The starting design was an antibody Fv that sat across several strands and an adjoining loop of a DUF4945 domain-containing protein from Chitinophaga.

Target: MKKIWIVFAVLLCCGACRKADIADKPGVSLPPVTNLALTAKDAGHVTLSWQIPTAIPTEIQQPLSVSVEVTQIVSAMKTISLSTELLPGAPVTYEYTLPDAAATYHFTVKLVGNTKKVDVNYSGTVYSPGETVANK

Starting design: VH: QVQLKQSGPGLVQPSQSLSITCTVSGFSLTSYGVHWVRQSPGKGLEWLGVIWGAGNKHYNTPFTSRLSINKDNSKSQVFFKMNSLQSNDTAIYYCARTGYGEPFVLAYWGQGTLVTVSA VL: DILLTQSPVILSVSPGERVSFSCRASQSDNNAVHWYQQRTNGSPRLLIKYDDMLESGIPSRFSGSGSGTDFTLSINSVESEDIADYYCQQNYNFRLTFGAGTKLELK

This is the structural model for those sequences.
């Protein structure tokens, strides 16, 4: 059907996109958040902050959501997922009350979006790569 | 040696309040969470809430409107108060301490306080 | 809500036999399961934490295993002092939930 590689055009913009995005992509991708940081407000309370990249594929419905997964690190070999919260409206901060500040928690932040077009062969939900910070 | 000692048994009239004191020894309340759990024939073991070392709290959703957990670190005491008791609140009430850095593991338990709500 | 289903309700075994207690979570999740023993007129006692970690002071005949939705507590050679009720527990969204328990009795 469509053939063609936009090889000629892609070579013109190789710095921004790769051949693979055209020839074999099953869906679109989201960039990760940047500048993810965690600061303590007081004993037992933390604030996460991040930035959302401006270059979001037009195939993705906006505003995005943000997924925050909280994981307790019990040991090098055992981690426990405590919660995953989906934050609507593309927020750039998240406040969290620690259960026990003596424990070690990892916070993994992903962008989440839905494709504008429904394709029965692929999930309409797209997740970015995660970025992770810890309380200690 | 770690101990949690609870105030004695209680008979409570319907719609009255329940108060239980958990007096602890062998550790500092600033370093551990203290959970409250009750046990009844109808509901088994049921988690009620927790107060953390820093004084922050979480209550189980059904109890948020009538439960209050507080503590006095210098007296090594945790105070449990629940309002508006009904007959289905008849249970044995426990306080329990976490493991260090193990917020959802109940490592040491009090002896329990039998609370009977008269019909 | 997360439901923890323990089976069977009652285990009847002879001394020295191996016994296993089942705990099934109603949702597949990443949360650990902890196991407690409660003797008649006693308070619960922590046996196993984080699925398979034996608590200090607990006899080595106790062990835990499992992941996902299916978890098991085992006693490899039952002793008379093991007559008790056994409960599994996990946390989900910061709430603690307990199974209904399994009673261990000797024949």

All structures and binding outcomes here were computed, not measured. Numbering runs sequentially along each chain, and residues without a VH or VL label belong to the target.

In CDR-H2, VH W52 lay against P99 and D100, while VH N56 touched T97 and hydrogen-bonded to the L98 backbone. In CDR-H3, VH Y100 met A102, the VH G101 backbone hydrogen-bonded to Q72, VH P103 rested on Q72 and D100, and VH F104 bridged L82 and P99. VL Y50 covered V74, K78 and I80, VL D51 formed a salt bridge with K78, and VL F94 contacted L82, S83 and P99.

The VH P103T variant was predicted to bind far less strongly than the running best, at this point the starting design. Proline had fitted against Q72 and D100, but with threonine no reliable pose emerged. Proline's ring restricts the backbone, so the mutation may have loosened CDR-H3.

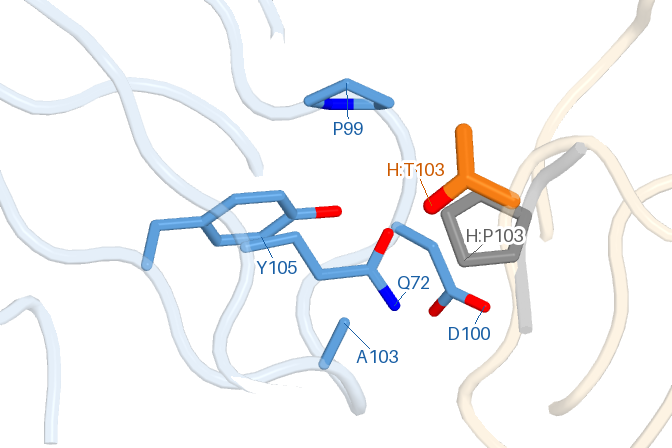
VH P103T overlaid on the earlier pose near Q72, P99 and D100, with the old side chain gray, the new one orange and target residues blue. In every panel, a dashed line is a polar contact in that particular model; the text counts only contacts that most of the models share.

VH N56Q was predicted to be about as good a binder as the running best and was not kept. The longer amide retained the T97 contact and hydrogen-bonded to H45 instead of the L98 backbone, apparently an even exchange.

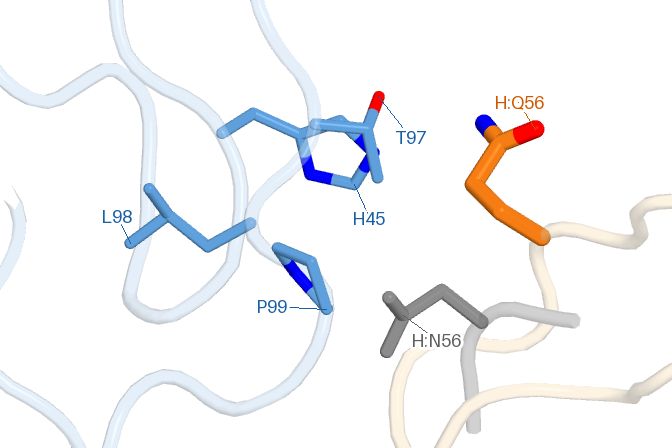
VH N56Q with H45, T97 and L98.

The computed outcome for VH P103Y was a large loss. The contacts with Q72 and D100 gave way to an uncertain placement of the binder, suggesting that an aromatic ring could not substitute for proline's compact one.

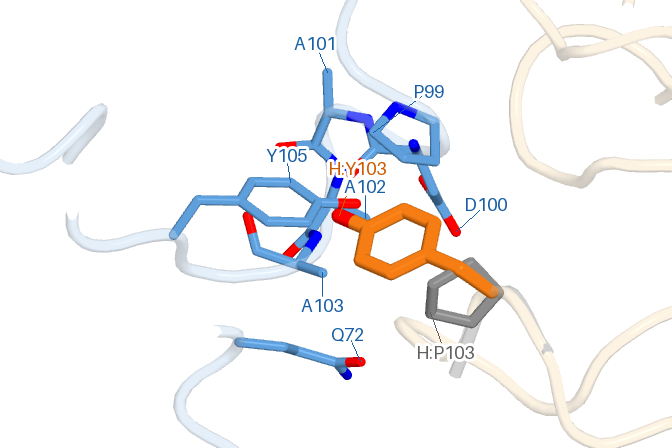
VH P103Y overlaid on the earlier pose near Q72, D100 and Y105.

The VH A54T variant was predicted to bind more strongly and became the running best. Alanine had made no consistent contact, whereas threonine reached A43 and G44. Its slightly larger side chain probably let CDR-H2 engage another target loop.

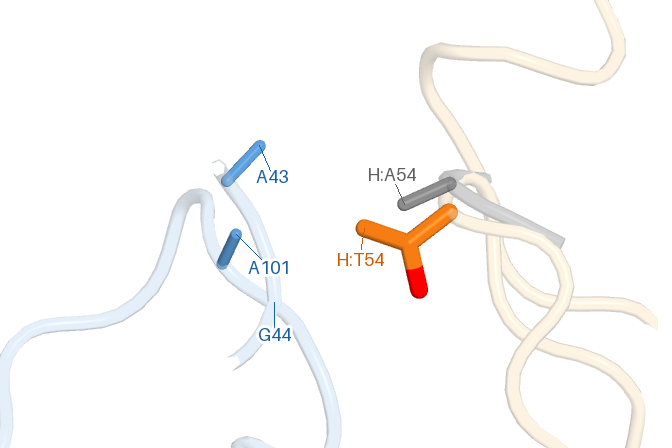
VH A54T with A43, G44 and A101.

VL Y50W was modelled as a much worse binder than the running best. Tyrosine had lain over V74 and I80, with a backbone-mediated hydrogen bond to K78, while tryptophan yielded no dependable pose. The broader indole may not have fitted this strand surface, and it lacks tyrosine's hydroxyl.

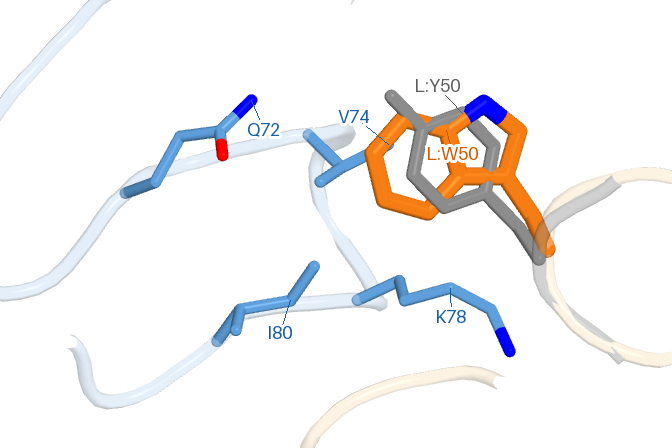
VL Y50W overlaid on the earlier pose near V74, K78 and I80.

For VH P103Q, the prediction was a steep loss. Glutamine offered hydrogen-bonding groups where proline had met Q72 and D100, yet the complex could not be placed with confidence. Polar partners nearby were seemingly no compensation for losing the ring.

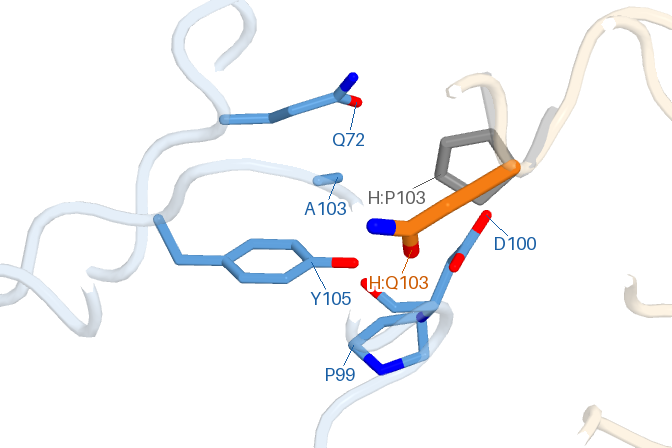
VH P103Q overlaid on the earlier pose near Q72, P99 and D100.

The VL F94Q variant was expected to bind more strongly than the running best and was carried forward with VH A54T. Phenylalanine had touched L82, S83, Y96 and P99 in the preceding model. Glutamine kept P99 and hydrogen-bonded to Y96, so a flexible polar group may have suited this spot better than a wide nonpolar one.

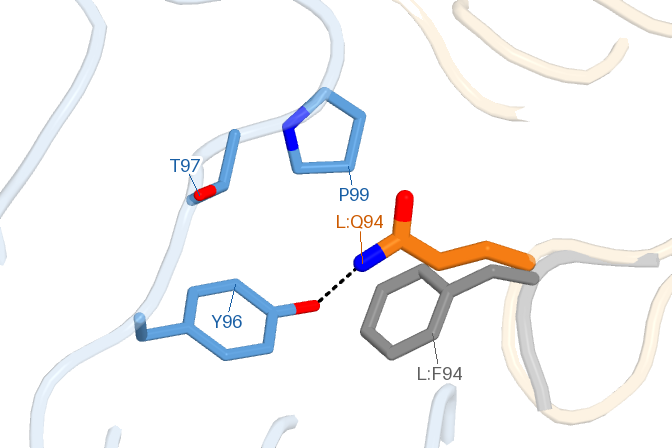
VL F94Q near Y96, T97 and P99, with the old binder overlaid on the new pose.

VL N93L was predicted to be a worse binder than the running best. The asparagine residue had formed a main-chain hydrogen bond with the L82 backbone, whereas leucine only grazed L82, S83 and T84. Since that bond did not involve the side chain, the mutation probably acted by shifting the CDR-L3 backbone.

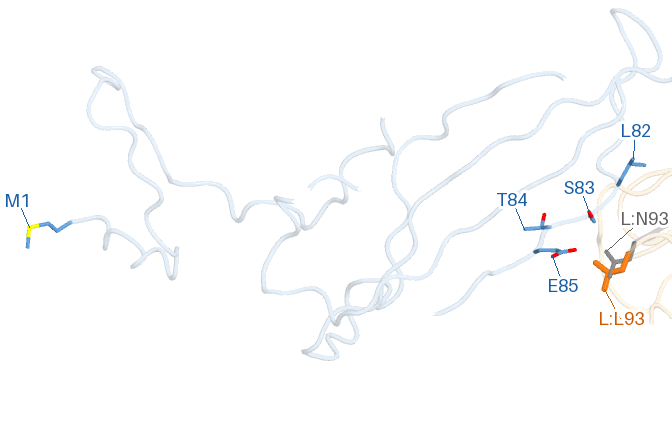
VL N93L with L82, S83 and T84.

The modelled outcome for VH P103D was a large loss, with no credible pose to replace the one holding proline against Q72 and D100. Aspartate might have been repelled by D100, but neutral replacements had also fared badly, making proline's absence the simpler explanation.

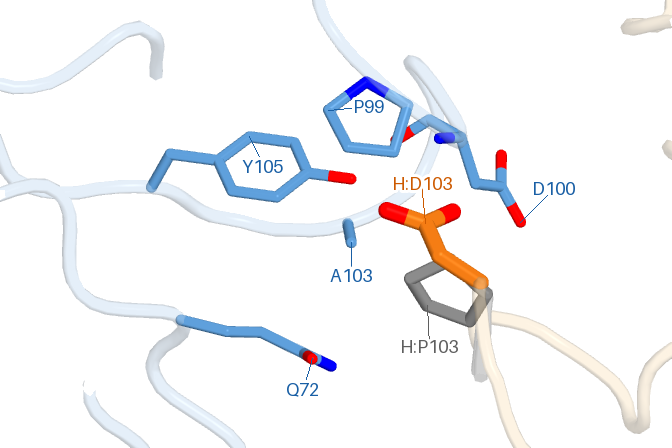
VH P103D overlaid on the earlier pose near Q72, P99 and D100.

The VH T54I variant was predicted to bind less strongly than the running best. Isoleucine met A43 and G44 just as threonine had, and VH N56 even regained its hydrogen bond to the L98 backbone, so the contacts did not explain the decline. Threonine's intermediate size or its hydroxyl may have mattered.

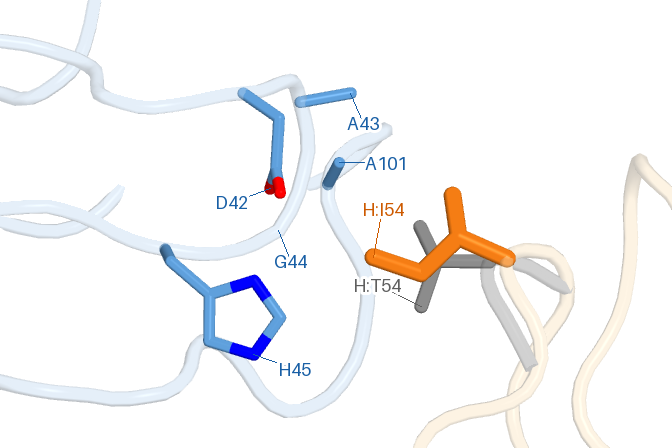
VH T54I with A43, G44 and H45.

VH N56F was also assessed against the running best and was computed to be a worse binder. The ring added G44 and H45 to the existing T97 contact, but VH W52 lost D100 and VH T54 lost A43. Bulk here may have displaced the neighbouring CDR-H2 residues.

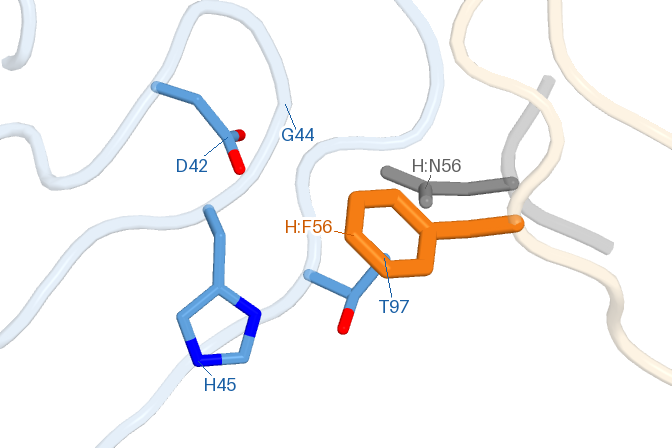
VH N56F with G44, H45 and T97.

The predicted outcome for VH G53F was a gain, and this variant became the running best. Glycine had made no lasting contact, whereas phenylalanine lay against A43 and G44 in one target loop and P99, D100 and A101 in another. VH T54 exchanged A43 for H45 and T97, while VH W52 lost D100 and VH P103 lost Q72. Filling the space between the loops apparently outweighed those losses.

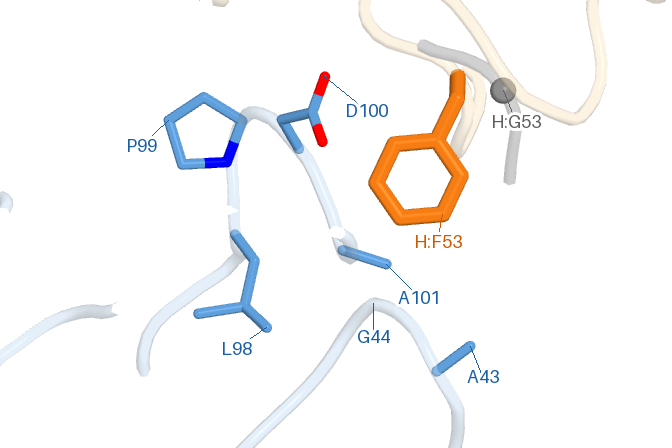
VH G53F with A43, G44, P99, D100 and A101.

The VH F53A variant was predicted to bind far less strongly than the running best. Alanine held none of the ring's contacts with either loop. VH T54 returned to A43, leaving H45 and T97, and VL D52 gained a salt bridge with K78, evidently without making up the difference. Like glycine, alanine was probably too small to span the gap.

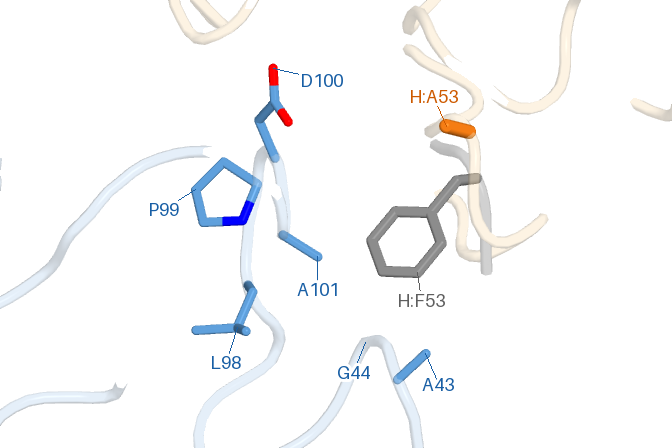
VH F53A with A43, G44, P99, D100 and A101.

VH P103E was modelled as a far worse binder than the running best. Proline now rested on P99 and D100, and glutamate left the pose unresolved. The result again pointed to a need for proline's shape or rigidity.

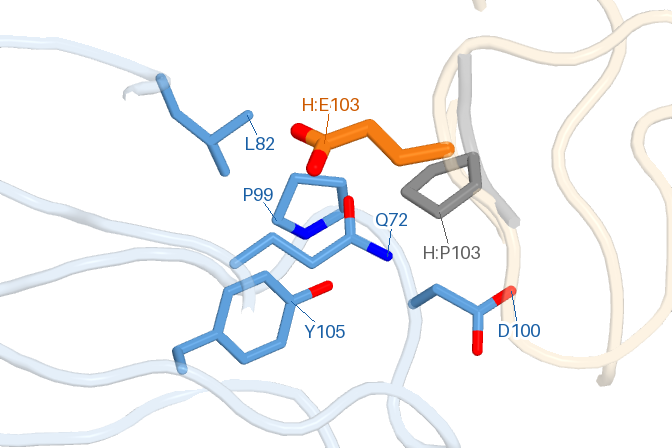
VH P103E overlaid on the earlier pose near Q72, P99 and D100.

The best design overall combined VH G53F, VH A54T and VL F94Q. It was predicted to bind far better than the start, with moderate confidence in the modelled interface.

Final design: VH: QVQLKQSGPGLVQPSQSLSITCTVSGFSLTSYGVHWVRQSPGKGLEWLGVIWFTGNKHYNTPFTSRLSINKDNSKSQVFFKMNSLQSNDTAIYYCARTGYGEPFVLAYWGQGTLVTVSA VL: DILLTQSPVILSVSPGERVSFSCRASQSDNNAVHWYQQRTNGSPRLLIKYDDMLESGIPSRFSGSGSGTDFTLSINSVESEDIADYYCQQNYNQRLTFGAGTKLELK

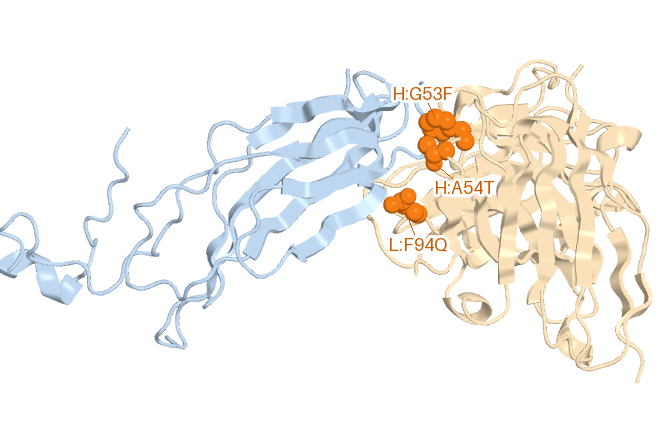
The whole final complex, with the target pale blue, the binder pale orange and the side chains that differ from the start as orange spheres.

Against this target, the predictions favored surrounding the P99–A102 loop with rings: VH W52, F53, Y100, P103 and F104. Of those tested, VH 53 preferred a large aromatic that also reached A43 and G44, and VH 103 tolerated none of the replacements for proline. Beside them, threonine suited VH 54, and either amide suited VH 56.

Along the strands, the favored design kept VL Y50 over V74, K78 and I80, VL D51 paired with K78, and VL N93 bonded backbone to backbone with L82. Glutamine was preferred to phenylalanine at VL 94, although its Y96 bond was not evident in the final model. The predictions argued against shrinking VH F53, replacing VH P103, or adding hydrophobic bulk with isoleucine at VH 54, phenylalanine at VH 56, tryptophan at VL 50 or leucine at VL 93.